# Fitting a Minibinder to a MerR Family Regulator

A protein surface that mixes oily and charged side chains poses a problem: a binder must cover the hydrocarbon without stranding polar groups away from water. Here that surface belonged to a MerR family transcriptional regulator from Bacillales, possibly one domain of it, and the binder was a helical miniprotein of 69 residues. All structures and outcomes were computed rather than measured, so every binding effect is a prediction.

Target sequence: MKDIADLLESHYIEEQQLIHSIVFKKRELIAEQERIRQTIDQLDHMKAIISGYEKIDVKLFCFIIHSILFEEENLNEYSQVKGSIHNFRNEERVNLDKEYFSLFMNLKKLVANEINPESDEALMFIKQLVALSNQTLSKMETEEINLANQYDEPNILNPFTEEERTFLKNAFAHMSKLQE

Starting binder: MSDDDDDDDSPEFRRAMRVMRLQARENQELFLTFLIELRDSDDPVLQRLYRRLMRAAEEINPAFRRFRR

Structure prediction before any mutation:
Amino acid sequence: MKDIADLLESHYIEEQQLIHSIVFKKRELIAEQERIRQTIDQLDHMKAIISGYEKIDVKLFCFIIHSILFEEENLNEYSQVKGSIHNFRNEERVNLDKEYFSLFMNLKKLVANEINPESDEALMFIKQLVALSNQTLSKMETEEINLANQYDEPNILNPFTEEERTFLKNAFAHMSKLQE
Amino acid sequence: MSDDDDDDDSPEFRRAMRVMRLQARENQELFLTFLIELRDSDDPVLQRLYRRLMRAAEEINPAFRRFRR
Repeated sequence: MKDIADLLESHYIEEQQLIHSIVFKKRELIAEQERIRQTIDQLDHMKAIISGYEKIDVKLFCFIIHSILFEEENLNEYSQVKGSIHNFRNEERVNLDKEYFSLFMNLKKLVANEINPESDEALMFIKQLVALSNQTLSKMETEEINLANQYDEPNILNPFTEEERTFLKNAFAHMSKLQE
Repeated sequence: MSDDDDDDDSPEFRRAMRVMRLQARENQELFLTFLIELRDSDDPVLQRLYRRLMRAAEEINPAFRRFRR
């Protein structure tokens, strides 16, 4: 038994063992190639999103990442609704993501500048938010919409600060009163 | 009408906020990918950018220290 093990180590490898190792390594490299391609596409996508800005607020950039890190730690079910974004054509997704990025930057600017949530500037912002939300919903499949509607907010980290949530709530209330 | 017209509970507002969070998550994954590529780069310029971003992030929330490598 021990001599057979030494003989195999020293003299021969079965063809099928070697072929299996080659096939496995090839599959690993193909998967890494696909990961690299997807990463490049994501970097091009981010470049397109930030195009047209002279300066990017470093705190805004870090705050966007902050929300991701806390959501991933606290919510696994979110991945089930993620597919709605993958149904967009690349150009449409880039444009939508640019509009959302602009919306997030504007919110943080309005709150940082202490803009009155009942002002005309806040009203224009909240109308843009509602319009963009409706555009997003028009592209989602019915099943994904139903799943998103079933989520209760209490256990999900909000990407917005308390000050930003208060601003949004008050601006939305003001817009709603004007439409009555 | 005696009903509470509480905009916190408005179905329309809650739906808009849910959609906003879903879209924020998709955007945030792109930015996280960028941050990870900075962290893993050997280029000293990209490493300095990474450290600057992480310092700003830790000022916002100390929990970001768990992400630092």

Substitutions refer to the binder. Each variant was compared with the parent sequence, the best design up to that point.

## 1. N27M

With N27M, predicted binding improved. In binder helix 2, asparagine had only grazed target I49, D97, Y100, F101 and F104, whereas methionine packed against them all. A flexible, nonpolar chain probably suited this largely aromatic pocket better than a short amide. The variant became the parent sequence.

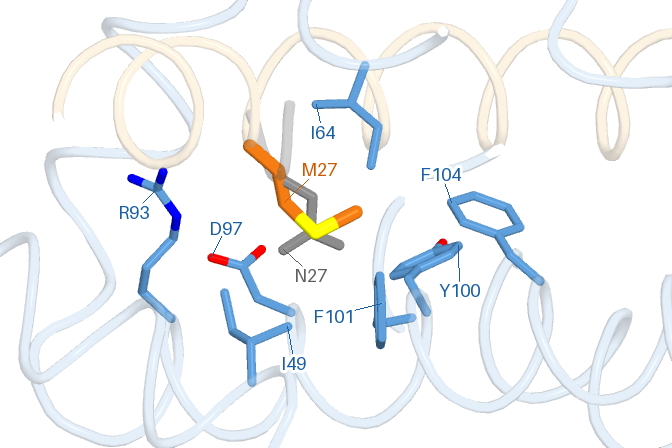
N27M near target D97, Y100, F101 and F104, with the old side chain gray, the new one orange and target residues blue. Throughout, dashed lines are the polar contacts of just the one model drawn; some don't hold up in repeat predictions, and the text doesn't count them.

## 2. L30P

L30P left the modelled hold on the target much tighter. Leucine had rested on target Q42 and H45; proline met H45 and M46. Elsewhere, binder Q28 gained a hydrogen bond to target Y78. Proline restricts the backbone and may have reseated helix 2, since the local contacts hardly explained so large a gain. It was carried forward.

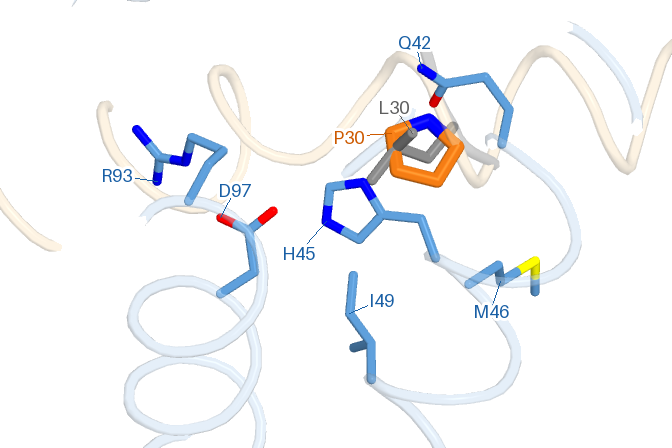
L30P beside target Q42, H45 and M46.

## 3. E26M

The predicted verdict on E26M was unchanged binding. Glutamate had touched target I85, while methionine also reached Y78 and K82 and hydrogen-bonded to R93 through its backbone. The wider contact brought no evident benefit, and E26 stayed.

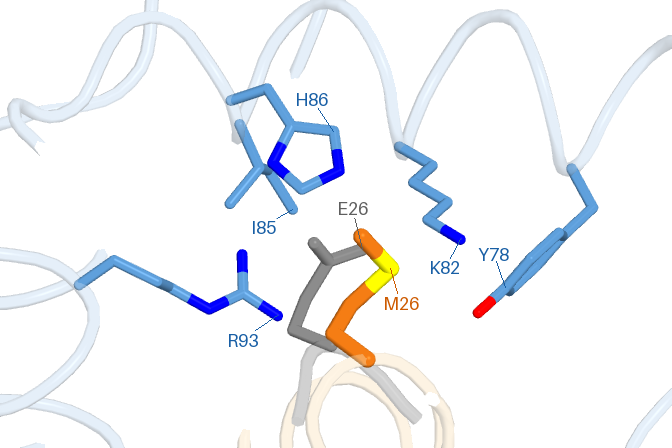
E26M among target Y78, K82, I85 and R93.

## 4. F31L

Swapping in F31L gave a much weaker binder in the model. The phenyl ring, on helix 2, had filled a pocket of target M46, I49, I50, F61, I64 and F101. Leucine picked up I65 but lost I49, I50 and F101, suggesting that it was too small to span the cavity. F31 was retained.

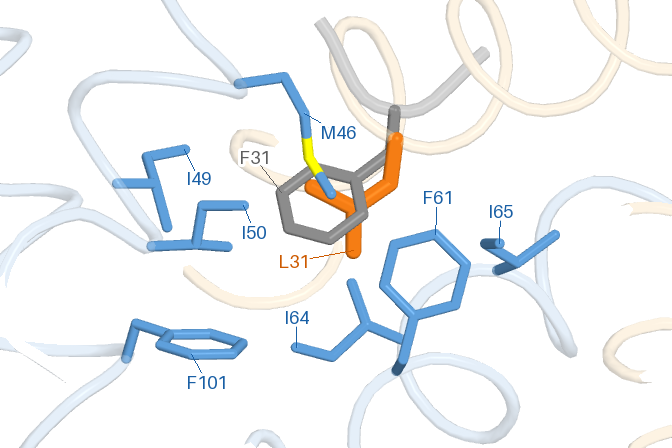
F31L amid target M46, I49, I50, F61, I64 and F101.

## 5. E29V, A57L and A63T

If tested, E29V with A57L and A63T would be expected to fall behind the parent sequence. Valine kept glutamate's contact with target Q42, and leucine in helix 3 packed on target C62 and I65, where alanine had merely brushed C62. Threonine in helix 4 largely lost alanine's contact with target L69, and the hydrogen bond from binder Q28 to target Y78 disappeared. No single substitution could be blamed, and none was kept.

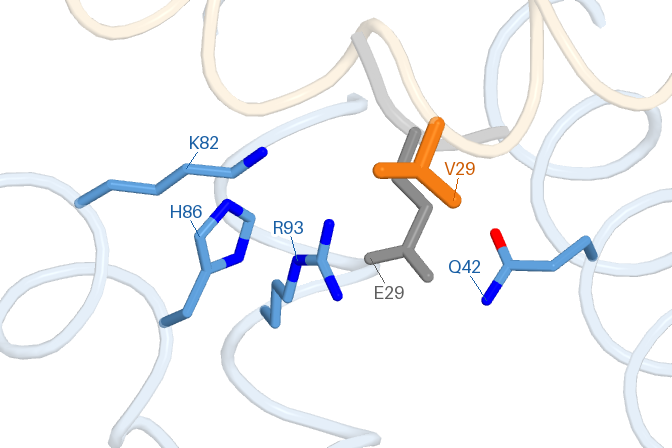
E29V near target Q42, K82, H86 and R93.

## 6. M20F

With M20F made, binding was predicted to be comparable. Methionine in helix 2 had packed on target F104 and L129; phenylalanine added Y100, L103 and F160, although binder M27 lost target F101. This hydrophobic patch apparently accepted either nonpolar shape, and M20 remained.

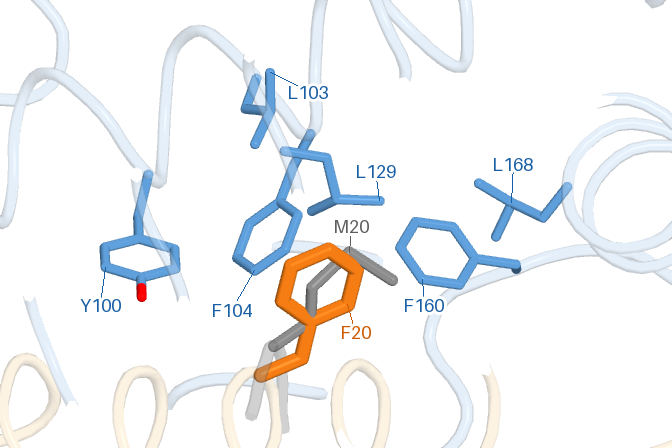
M20F against target Y100, L103, F104, L129 and F160.

## 7. Q23E

With Q23E, computed binding held steady. Glutamine's hydrogen bond to target R93 became a salt bridge, and packing on target Y100 and T136 persisted. The new carboxylate also lay close to target D97, so repulsion may have offset the attraction. Q23 was kept.

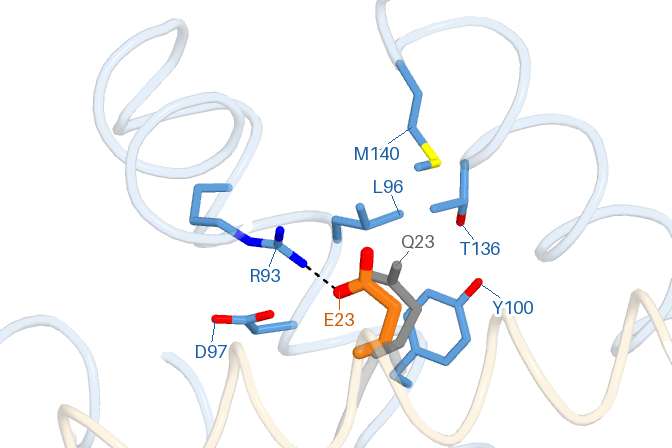
Q23E near target R93, D97, Y100 and T136.

## 8. F13P

F13P left the predicted grip as it was. Phenylalanine had covered target L168, K169 and F172, while proline touched only F172. The position lay near the start of helix 2, where proline is often tolerated, and the lost packing seemed dispensable. The parent sequence stood.

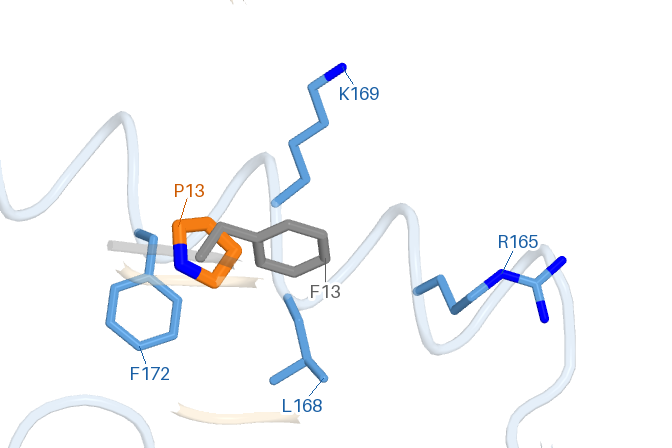
F13P beside target L168, K169 and F172.

## 9. M20R

The predicted verdict on M20R was greatly reduced binding. The binder shifted, and arginine left methionine's partners, target F104 and L129, for L96, Y100 and T136. It formed a salt bridge with target D97 but approached the like charge of R93. A patch that accepted methionine or phenylalanine probably could not bury a charge. The variant was discarded.

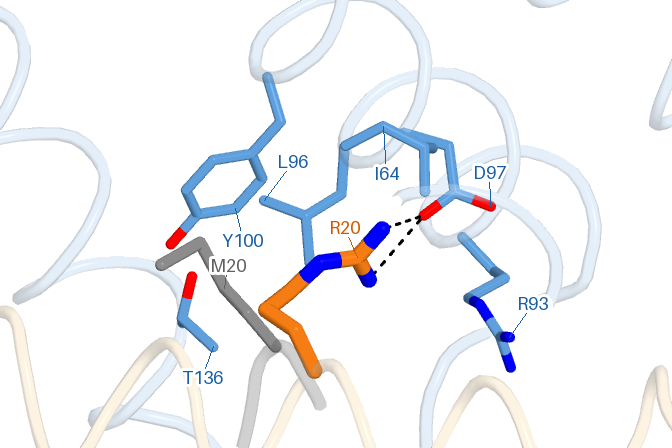
M20R near target R93, L96, D97 and Y100, with the old binder laid onto the new pose.

## 10. F13Y, L22F and I60M

Introducing F13Y, L22F and I60M together produced a stronger predicted binder. Tyrosine preserved the packing on target L168, K169 and F172. Phenylalanine in helix 2 added target M140 to leucine's contact with A148, while methionine in helix 3 kept target C62 and gave up K59. Binder R21 also gained target P159 and F160. The credit could not be divided, and all three entered the parent sequence.

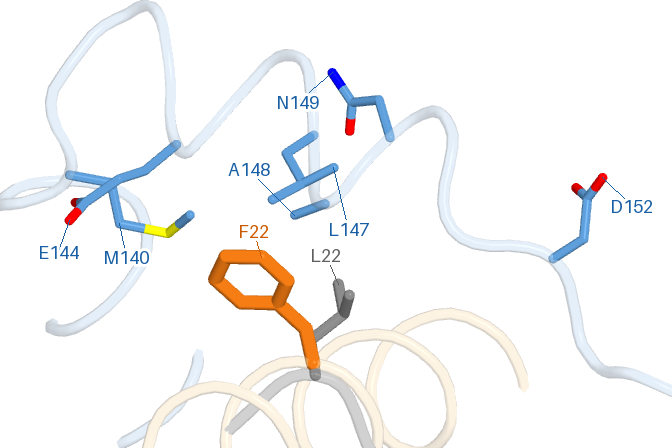
L22F beside target M140 and A148.

## 11. F22L

If tested, the reversion F22L should come out level with the parent sequence, according to the model. Leucine kept target M140 and exchanged A148 for V81. The ring thus seemed unnecessary for the preceding gain, pointing toward Y13, M60 or both. With no advantage to reverting, F22 stayed.

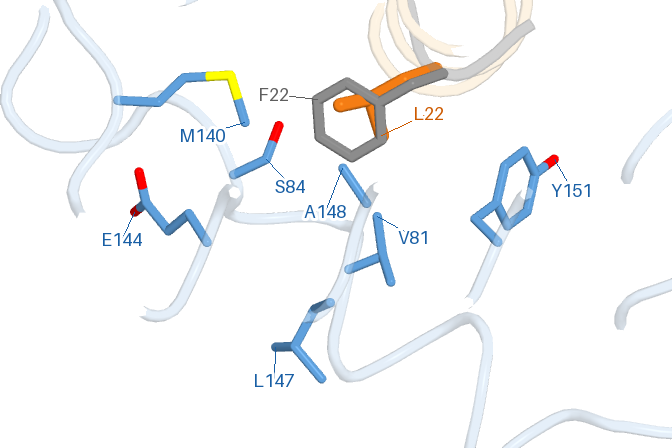
F22L near target V81, M140 and A148.

## 12. F64L

Once F64L was made, expected binding was poorer. Phenylalanine in helix 4 had lain across target I65, H66 and L69; leucine touched L69 and F70 instead. Binder N61 and A63 lost target L69, and binder F67 lost target I68, suggesting that the ring helped seat this whole segment. F64 was retained.

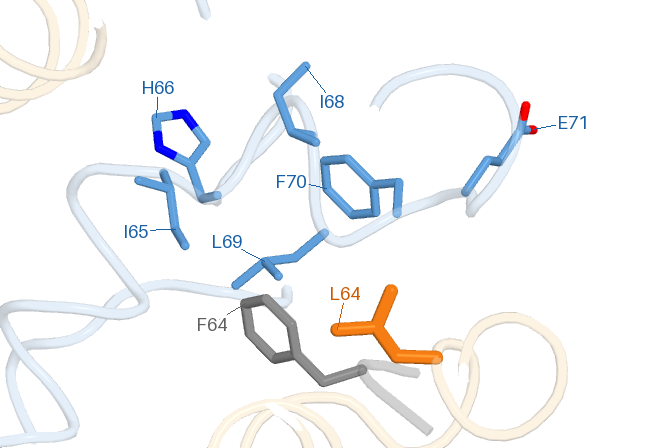
F64L beside target I65, H66, L69 and F70.

## 13. A24T, F31Y and L53Y

With A24T, F31Y and L53Y, predicted binding weakened sharply. Threonine kept alanine's contacts with target F63 and F104, and Y53 in helix 3 still packed on target F61. Y31, however, lost target I50 and F101, as leucine had. A hydroxyl in that oily pocket was a plausible cause, though it was not tested alone. The set was rejected.

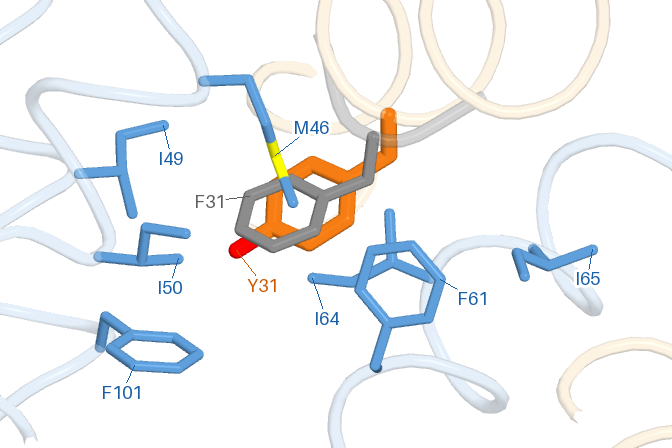
F31Y amid target M46, I49, I50, F61, I64 and F101.

## 14. V19N

V19N left the modelled hold essentially unchanged. Valine in helix 2 had packed on target Y100, S133 and L137, whereas asparagine hydrogen-bonded to Y100 and S133. Their hydroxyl groups apparently allowed polar bonding to replace nonpolar packing. V19 remained.

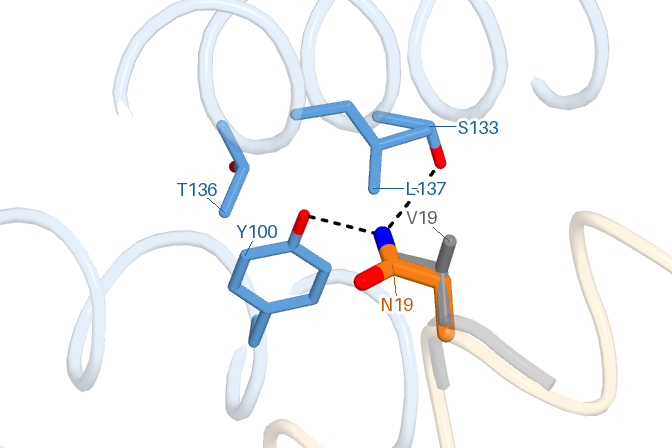
V19N near target Y100, S133 and L137.

## 15. L53A, M60F and F64Y

The computed verdict on L53A, M60F and F64Y was much reduced binding. Alanine all but gave up leucine's packing on target F61, which binder F34 also lost. F60 added target F63 to its contact with C62. Y64 hydrogen-bonded to the target backbone at C62 and H66, and to the H66 side chain, but lost I65. The new bonds may not have repaid the lost packing, though the causes could not be separated. None was adopted.

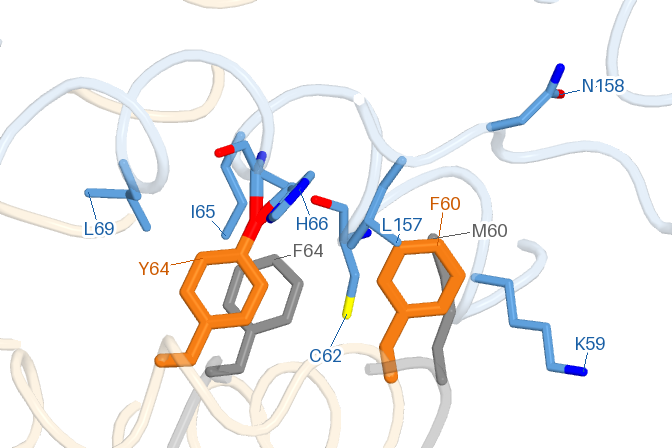
F64Y and M60F near target K59, C62, I65, H66 and L69.

## 16. F31L

Swapping F31L into the updated parent sequence again gave a far weaker predicted binder. Leucine kept target M46, F61 and I64 but once more lost I49, I50 and F101. The repetition supported the inference that this pocket needed the ring's reach, and F31 stayed.

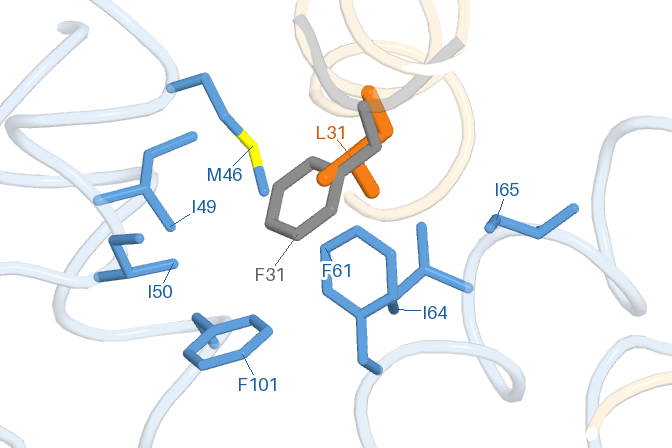
F31L among target M46, I49, I50, F61, I64 and F101.

## 17. Q28T, T33Y and A63W

If tested, Q28T with T33Y and A63W would be predicted to trail the parent sequence. Glutamine in helix 2 had hydrogen-bonded to target S67, Y78 and the backbone of I68; the shorter threonine kept only the packing on target I64. Y33 still met target T39 and Q42, and W63 still met target L69, so their bulk found no new partners. The lost hydrogen bonds were a likely but unisolated cause, and the set was dropped.

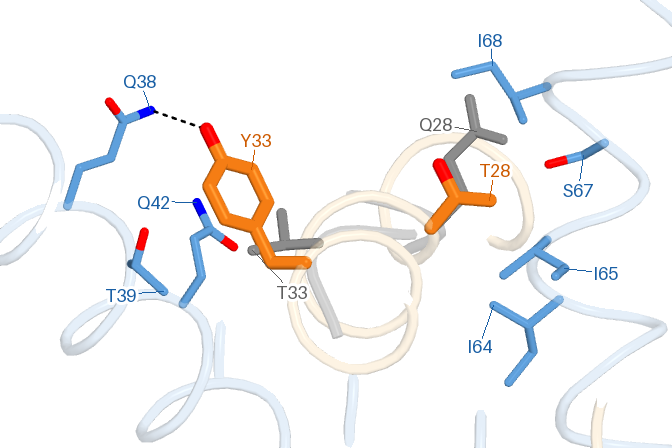
Q28T and T33Y near target T39, Q42, I64, S67 and I68.

## The resulting design

The best design came from variant 10 and carried F13Y, L22F, N27M, L30P and I60M. It was predicted to bind far better than the starting sequence, with a confidently modelled interface.

Final binder: MSDDDDDDDSPEYRRAMRVMRFQAREMQEPFLTFLIELRDSDDPVLQRLYRRLMRAAEEMNPAFRRFRR

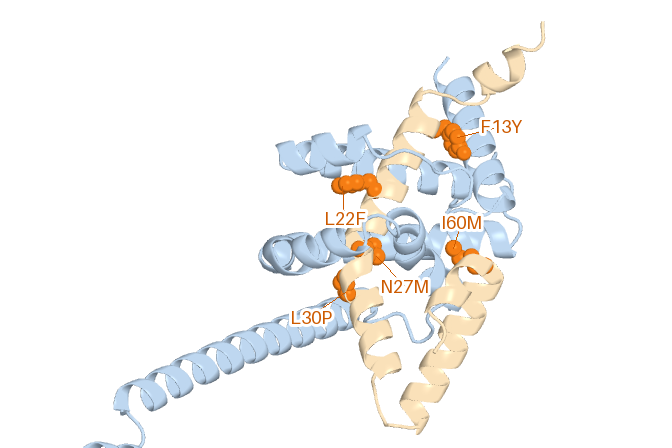
The final complex, with the target pale blue, the binder pale orange and side chains that differ from the start as orange spheres.

## What the predictions favor

The predictions favored a nonpolar core along binder helix 2: phenylalanine at 31 reaching target I49, I50 and F101, methionine at 27 against target Y100 and F104, and methionine or phenylalanine at 20 over target F104 and L129. Proline at 30, beside target H45 and M46, was strongly favored, and phenylalanine at 64 suited target I65, H66 and L69. Less directly, the results supported a long hydrogen-bonding side chain at 28 and leucine at 53. Binder positions 13, 19, 22, 23 and 26 tolerated the alternatives tried.

The changes to avoid were leucine in place of the rings at 31 and 64, arginine at 20 and, less certainly, tyrosine at 31 or 64. Extra contacts alone did not ensure better predicted binding; the models favored filling the hydrophobic pockets while keeping charge out of them.